An antibody Fv against a plasmid stabilization system protein

The target is a plasmid stabilization system protein from Planctomycetota, or possibly one domain of it. Its site is mostly helical, mixing charged side chains with hydrophobic patches. All structures and outcomes here are computed, and none has been checked by experiment.

Target: MRYRVLLSDELLAGVERHLDYLEQQSGGPGVAARWWEKAVEQVLSLDQMPNRCPLAPENDFEELTIRMLIVDRCLFLFTVDEKESVVRVLKMRHGSQSPRPL

Starting Fv: VH: EVQLQQSGAELVRAGSSVKMSCKASGYHFTYSLMNWVKQRPGQGLEWIGYIFPQRGSTKYNEKFKGKTTLTVDKSSSTAYMQLRSLTSEDSAVYFCAREVLKGESDYLGYWGQGTTLTVSS VL: DIQMTQTTSSLSASLGDRVTISCRASQDISGFLNWYQQKPDGTVSLLIYYSSNLASGVPSRFSGSGSGTDYSLTISNLEQEDIATYFCQQSYDDYYTFGGGTKLEIK

The predicted pose of the binder on its target:
């Protein structure tokens, strides 16, 4: 079964902030670009078998089932809509941050 | 079917500037670093630098800082290299090359055909 | 800078031969070494990445080996199409450097 992967505006903004952080910390684009390539590949892979990913702690705050995809130390939080065959990637956070309501 | 199509040969006068292009197709342009490599006649390969197309941020070989400016146009999937204050030392073939990451390793997986620059006095 | 040295600048061999091209790094690069082929028409392509992995579409007569500072590219059963210049390149750090190249000619 194949799903459409939809990215929220909040997710895209979070990714941009993370890229900026990585460039600032490493003093250049290399670390950020390699993370970006990895992240894009893994997020797009959610078009197949997205339920392979573990449940996120954010489920304590939500009615929906929230899963997480881990890329290095970042958590991509998503839901699976089985009726529409859609994966919605809602938000990202660093794994060291506390879970919060979405 | 990744392709990097570079602009045509250039003949320019010493002291001027030139801007050459590398049009990418067959992959998502913003996903990979774009590298530039210089080869003087009968010489080896020399890394110039790279650009991260998603953000426009660059890294240069120190030898080429001040000589070279790398830019991109995301809407046309095209990378550009500008060389300024041209001298005969700049006469060379210039390649663009897409960097590929596989596991922990990276390599220049796809190369353009090269643009020949000849600087006349 | 990590300096990459290919001490043999040109090499002649006969069709069907086994040839080995050496590359030495000025420091341990932990296997982060790539090999490129430049054909006489000027086209450049990847042959080997991470010391020993064949790039897609590369004939199995090409192989790479080495570790630490010493690496080699081996071509078994040399063919006419293997006339080219071969470059090593390190990707251990974010300041890429190439060897000087080894031009292979057929006798």
């Amino acid at each position: 079964m194949r799903y459409r992967v939809l990215l929220s505006d909040e997710l895209l903004a979070g990714v941009e902030r993370h890229l900026d952080y990585l460039e600032q910390q490493s003093g250049g684009p290399g670390v950020a670009a390699r993370w970006w390539e990895k992240a894009v590949e893994q997020v797009l892979s959610l078009d197949q078998m997205p339920n392979r990913c573990p449940l996120a702690p954010e489920n304590d705050f939500e009615e929906l089932t929230i899963r997480m995809l881990i890329v290095d130390r970042c958590l991509f939080l998503f839901t699976v809509d089985e009726k529409e065959s859609v994966v919605r990637v809602l938000k990202m956070r660093h794994g060291s941050q506390s879970p919060r309501p979405l | 079917e990744v392709q990097l199509q570079q602009s045509g040969a250039e003949l320019v006068r010493a002291g001027s500037s030139v801007k050459m292009s590398c049009k990418a197709s067959g992959y998502h342009f913003t996903y990979s670093l774009m590298n530039w490599v210089k080869q003087r006649p009968g010489q080896g390969l020399e890394w110039i630098g790279y650009i991260f197309p998603q953000r426009g941020s660059t890294k240069y070989n120190e030898k080429f800082k001040g000589k070279t400016t790398l830019t991109v146009d995301k809407s046309s999937s095209t990378a550009y290299m500008q060389l300024r204050s041209l001298t005969s030392e700049d006469s060379a073939v210039y390649f663009c090359a897409r960097e590929v990451l596989k596991g922990e390793s990276d390599y220049l997986g796809y190369w353009g055909q090269g643009t020949t620059l000849t600087v006349s006095s | 800078d990590i300096q990459m040295t290919q001490t043999t600048s040109s090499l002649s061999a006969s069709l069907g031969d086994r040839v080995t091209i050496s590359c030495r790094a000025s420091q341990d690069i932990s296997g982060f070494l790539n090999w490129y082929q430049q054909k006489p028409d000027g086209t450049v392509s990847l042959l080997i990445y991470y010391s020993s992995n064949l790039a897609s579409g590369v004939p199995s007569r090409f192989s790479g080996s080495g570790s630490g500072t010493d690496y080699s590219l081996t071509i078994s059963n040399l063919e006419q199409e293997d006339i080219a210049t071969y470059f090593c390149q390190q990707s251990y750090d974010d300041y890429y450097t190439f060897g000087g190249g080894t031009k292979l000619e057929i006798k």

Numbering is sequential along each chain. Antibody residues are marked heavy or light, and unmarked residues are the target's. Initially, heavy CDR-H1 lies along A33, W36 and V40, CDR-H2 covers the surface from E16 to W36, and CDR-H3 and CDR-L3 converge on R34. Each trial is compared with the working design, the best so far.

The first trial combines heavy Y31->E and heavy S32->M in CDR-H1, where the tyrosine rests on V40 and the serine grazes E37. The pair ranks worse. Methionine reaches R34 and E37, but glutamate only skims the helix, so lost hydrophobic packing may be responsible.

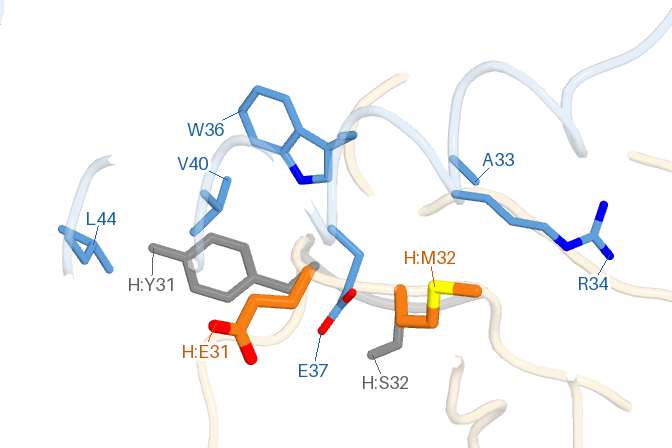
Heavy Y31->E and S32->M near R34, E37 and V40, with old side chains gray, new ones orange and target residues blue. Here and below, any dashes link polar atoms that lie close in one sampled model; a bond that most other predictions lack is treated as absent in the text.

Heavy L33->V and heavy R55->F change a leucine lying against A33 and a CDR-H2 arginine that covers L19 and forms salt bridges with E16, D20 and E23. Predicted affinity is far lower, and no reliable pose emerges. Removing a positive charge from this acidic patch is a plausible cause, though the swaps are not separated.

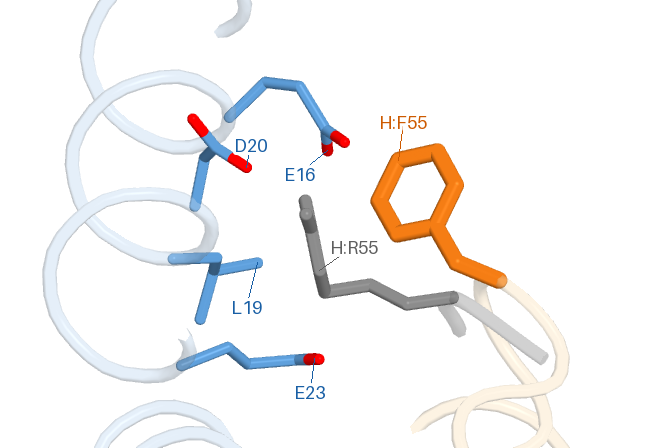
Heavy R55->F near E16, D20 and E23, overlaid on the working design's pose.

Further along CDR-H2 come heavy S57->F and heavy T58->Y. The serine hydrogen-bonds to E23 and meets P29, which the threonine only brushes. This is a much poorer predicted binder, with no dependable placement. Phenylalanine cannot keep the hydrogen bond and may crowd the site.

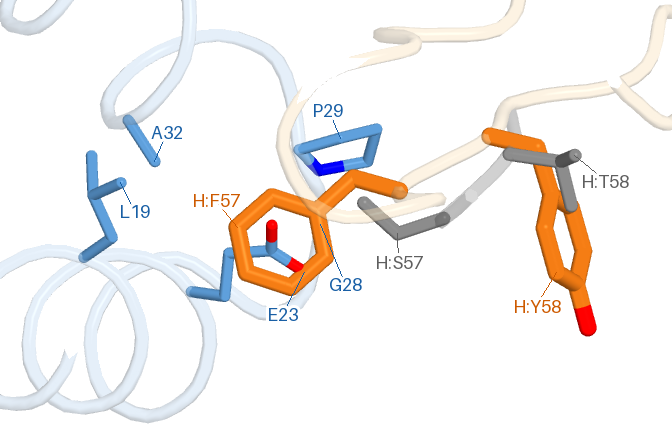
Heavy S57->F and T58->Y near E23 and P29, overlaid on the working design's pose.

Heavy R55->Y replaces only the arginine facing E16, D20 and E23. It ranks far worse, and the complex cannot be modelled with confidence. As with phenylalanine, the likely problem is that a neutral ring cannot offset clustered carboxylates.

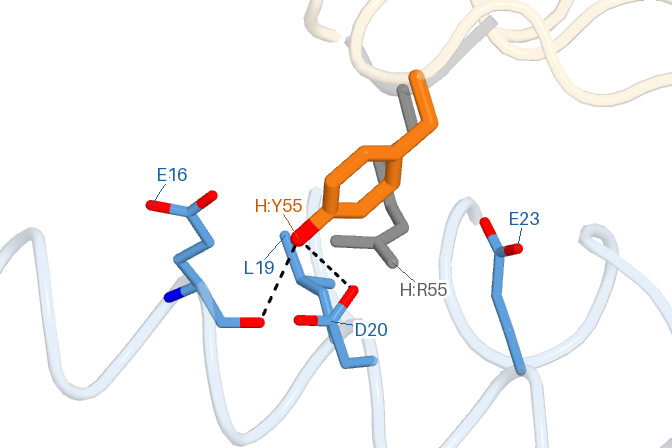
Heavy R55->Y beside E16, L19, D20 and E23.

Heavy T58->A trims the threonine at the edge of P29. Predicted affinity is higher, and this becomes the working design. Alanine is equally peripheral, but heavy Y31 now reaches L44 and heavy L101 gains a backbone hydrogen bond with E37. The benefit seems indirect, perhaps a shift in how the loops settle.

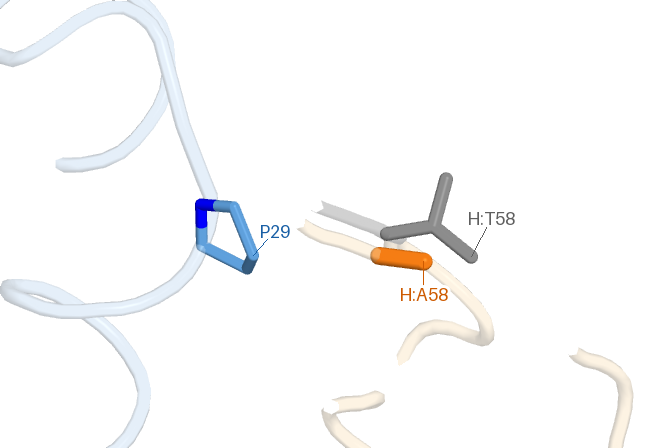
Heavy T58->A beside P29.

The next trial pairs heavy Y50->N with heavy K59->F in CDR-H2. Both original residues lie against P29, and the tyrosine also covers G30. The swaps are expected to hurt greatly. Phenylalanine keeps P29 and heavy L33 gains it, but asparagine scarcely reaches it, while heavy E99 and light Y96 lose their bonds to R34. This patch may help position the neighboring polar contacts.

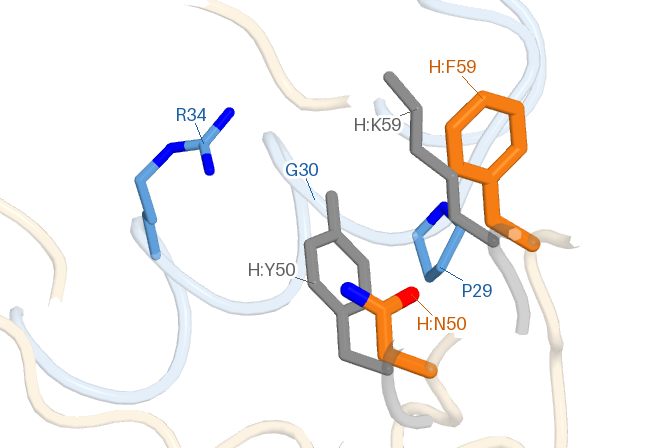
Heavy Y50->N and K59->F near P29, G30 and R34.

Heavy T30->V and light D94->N alter a CDR-H1 backbone hydrogen-bond partner of W36 and a CDR-L3 salt-bridge partner of R34. The variant ranks far worse and has no trustworthy pose. Valine retains the backbone groups whereas asparagine loses the charge, which suggests the light swap without isolating it.

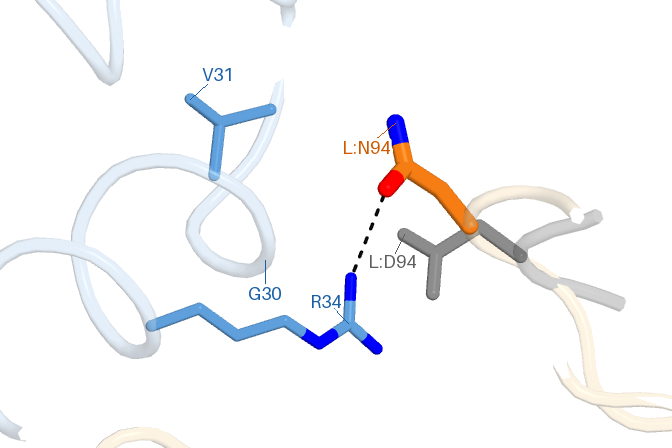
Light D94->N near G30, V31 and R34.

Heavy S32->H enlarges the serine skirting E37, while heavy E104->Y replaces a CDR-H3 glutamate that forms a salt bridge with K38 in the working design. Predicted affinity is much lower. Histidine presses against E37 and hydrogen-bonds to it, but tyrosine finds no stable partner. The lost charge pair may outweigh the new bond.

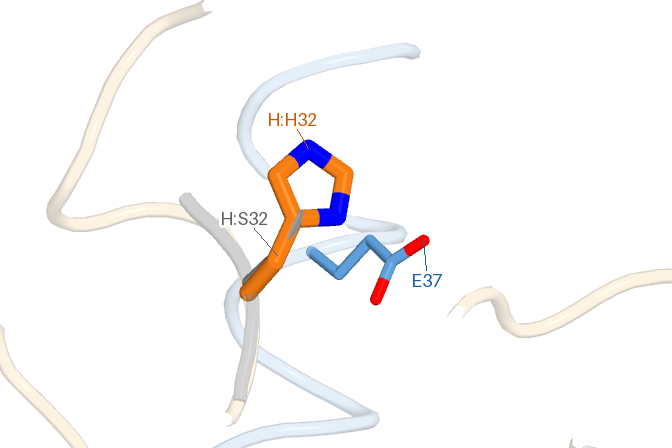
Heavy S32->H beside E37.

Heavy E104->L changes the partner of K38 alone. The result is a poorer predicted binder. Leucine makes no lasting contact, which suggests that this position contributes through charge.

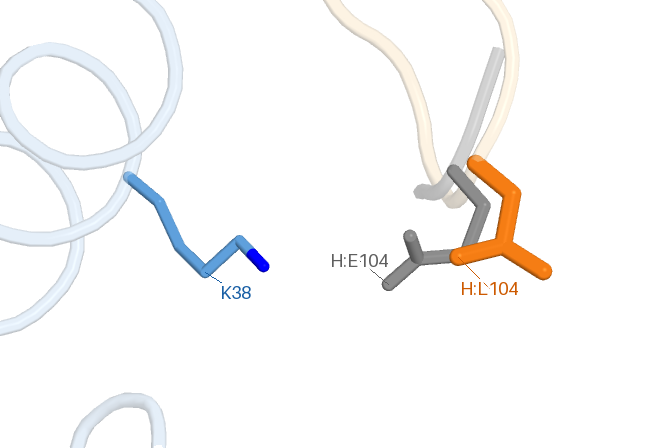
Heavy E104->L beside K38.

Heavy Y31->R and heavy A58->Y replace the ring on V40 and L44 and the alanine bordering P29. The ranking is about the same, and neither is kept. Arginine holds V40, probably through its aliphatic stem, but loses L44, while tyrosine remains marginal. Heavy position 58 thus appears able to accept bulk.

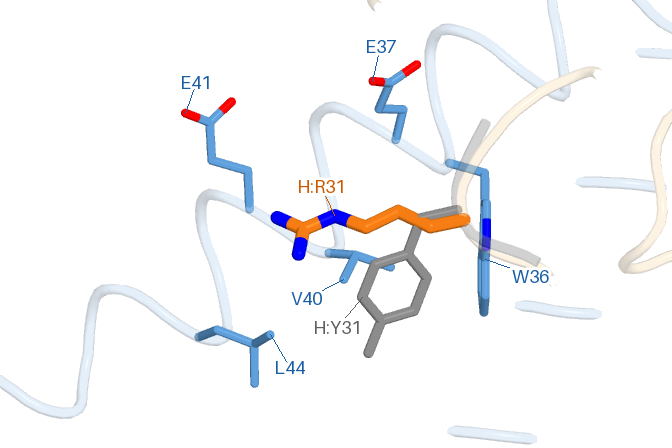
Heavy Y31->R near W36, V40 and L44.

Heavy Y31->F removes just the hydroxyl from the ring on V40 and L44. Predicted affinity is essentially unchanged, and tyrosine stays. Both contacts survive, so the hydroxyl seems dispensable.

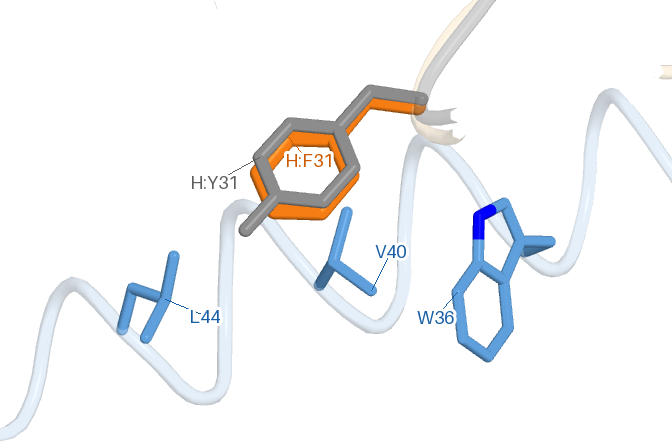
Heavy Y31->F near W36, V40 and L44.

Heavy Y50->R puts a charged chain in place of the ring over P29 and G30. It is expected to hurt severely, and its placement is uncertain. Arginine may cover this flat patch poorly, and it could repel nearby R34.

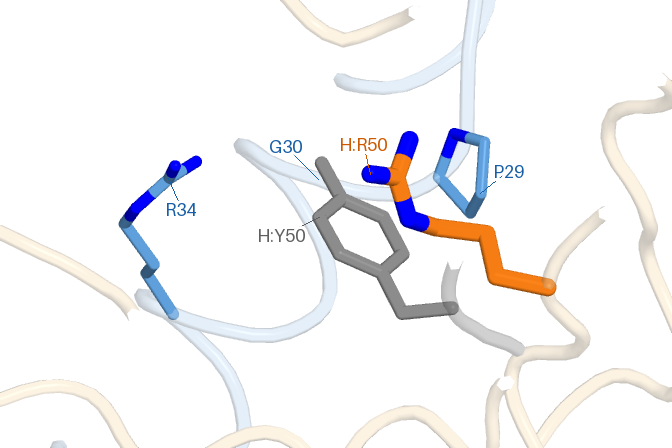
Heavy Y50->R near P29, G30 and R34.

Heavy E104->G and light Y96->M replace the salt-bridge partner of K38 and a CDR-L3 tyrosine hydrogen-bonded to R34. Together they rank worse. Neither newcomer engages the target consistently. Heavy Y50 gains a hydrogen bond to the G30 backbone, apparently too little to compensate.

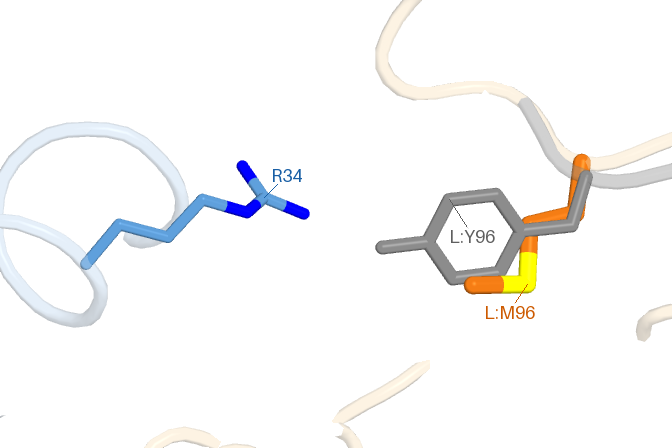
Light Y96->M beside R34.

Heavy S32->N revisits the serine beside E37, along with light F32->D at a CDR-L1 position with no regular target contact. This is a better predicted binder, and both swaps enter the working design. Asparagine hydrogen-bonds to E37, while aspartate stays out of contact. The bond may help, but histidine also made one in a poorer variant, and the light swap could contribute at a distance.

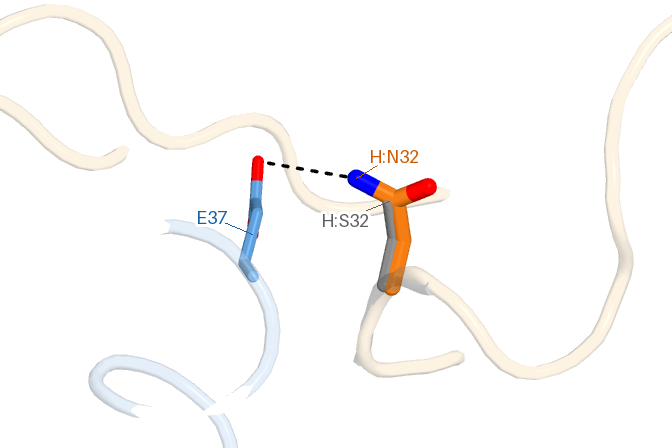
Heavy S32->N beside E37.

Heavy Y50->L and light Y96->L exchange the tyrosines that cover P29 and G30 and bond to R34, respectively. Predicted affinity is far lower. The heavy leucine keeps only P29, and the light one disengages. Heavy Y31 also loses L44, heavy S57 loses P29, and heavy L101 loses its backbone bond with E37, suggesting a widely loosened fit.

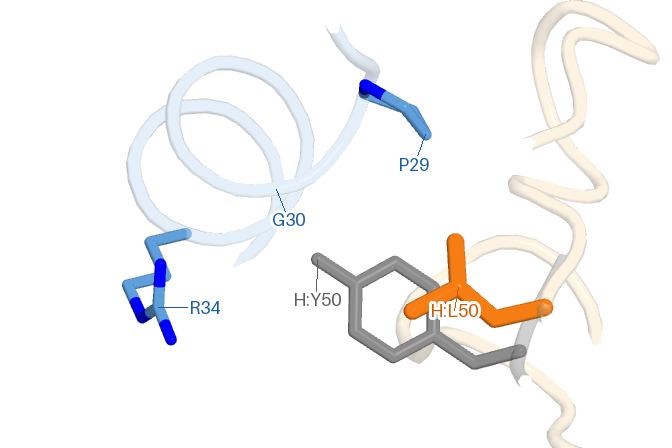
Heavy Y50->L near P29, G30 and R34.

Light Y96->F deletes only the hydroxyl of the tyrosine bonded to R34. The swap is expected to hurt. The ring now just grazes R34, implying that here, unlike at heavy Y31, the hydroxyl matters.

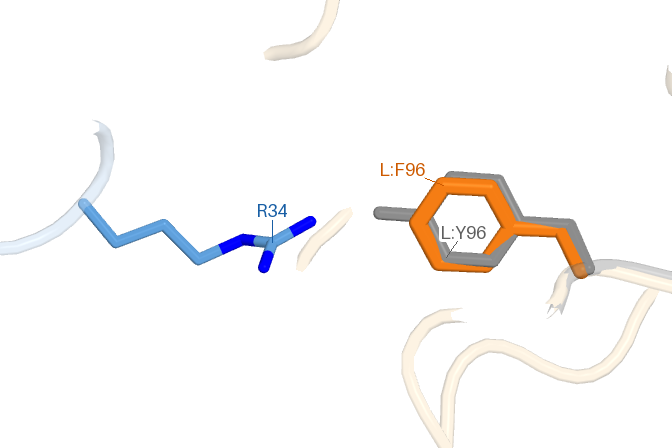
Light Y96->F beside R34.

Heavy L101->I is combined with light Y96->G. The CDR-H3 leucine lies across R34, E37 and K38, and the tyrosine bonds to R34. The combination ranks far worse. Isoleucine keeps R34, E37 and the backbone bond but loses K38, glycine offers no contact, and heavy D106 stops nestling against R34. The pocket around that arginine probably opens up.

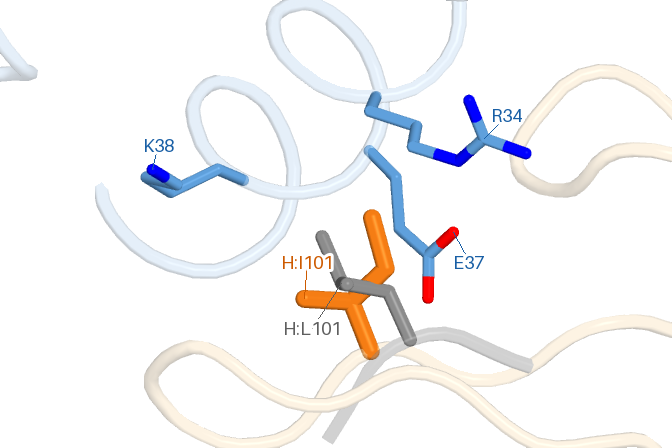
Heavy L101->I near R34, E37 and K38.

Heavy Q54->K and heavy D106->P change a CDR-H2 glutamine that leans on W36 and now hydrogen-bonds to E16, and a CDR-H3 aspartate salt-bridged to R34. Predicted affinity is higher, and both are kept. Lysine forms a salt bridge with E16 and lies along L19 and W36. Proline hardly meets R34, and heavy E104 comes close to the like-charged D72. Added positive charge at the acidic patch may outweigh these costs, though proline could also help by stiffening its loop.

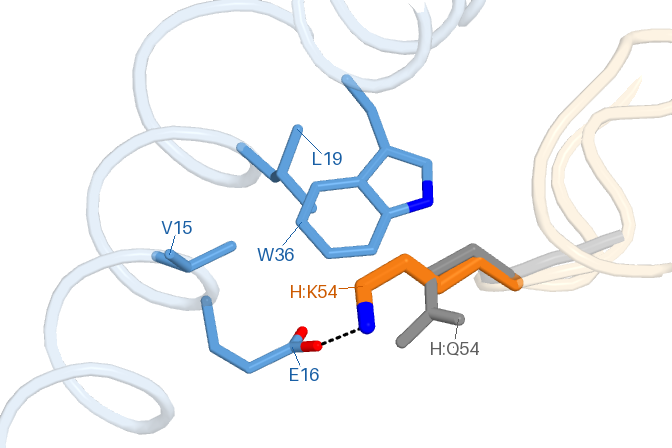
Heavy Q54->K near V15, E16, L19 and W36.

The best design overall carries heavy S32->N, Q54->K, T58->A and D106->P, with light F32->D. It ranks far better than the start, and its interface is predicted with confidence.

Final Fv: VH: EVQLQQSGAELVRAGSSVKMSCKASGYHFTYNLMNWVKQRPGQGLEWIGYIFPKRGSAKYNEKFKGKTTLTVDKSSSTAYMQLRSLTSEDSAVYFCAREVLKGESPYLGYWGQGTTLTVSS VL: DIQMTQTTSSLSASLGDRVTISCRASQDISGDLNWYQQKPDGTVSLLIYYSSNLASGVPSRFSGSGSGTDYSLTISNLEQEDIATYFCQQSYDDYYTFGGGTKLEIK

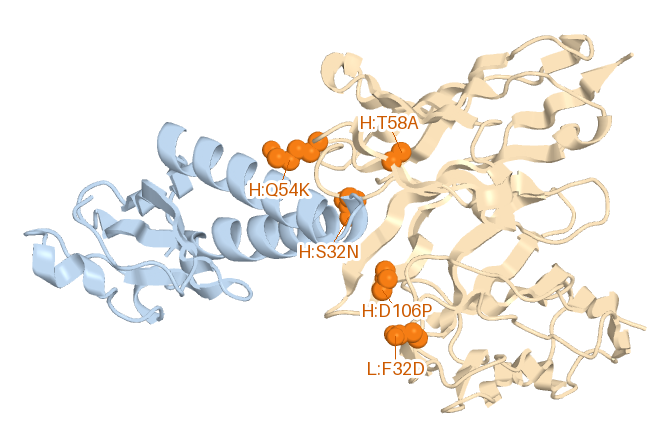
The final complex, with the target pale blue, the antibody pale orange and changed side chains as orange spheres.

For this target, the predictions favor matched charges around a hydrophobic center. The acidic patch of E16, D20 and E23 suits arginine at heavy 55, supported by lysine at heavy 54 and a small hydrogen-bonding residue at heavy 57. On the basic side, R34 is met by heavy E99, light D94 and the hydroxyl of light Y96, while K38 pairs with heavy E104. Heavy D106 can be given up, at least alongside heavy K54.

Between these regions, tyrosine is favored at heavy 50, over P29 and G30. Heavy F52, never varied, spans L19, P29, A32, A33 and W36, and heavy L101 lies across R34, E37 and K38. Heavy 31 suits a side chain that can rest on V40, and heavy N32 offers a compact partner for E37. The predictions argue against neutral rings at heavy 55, uncharged replacements at heavy 104, and removing the tyrosine at heavy 50 or light 96.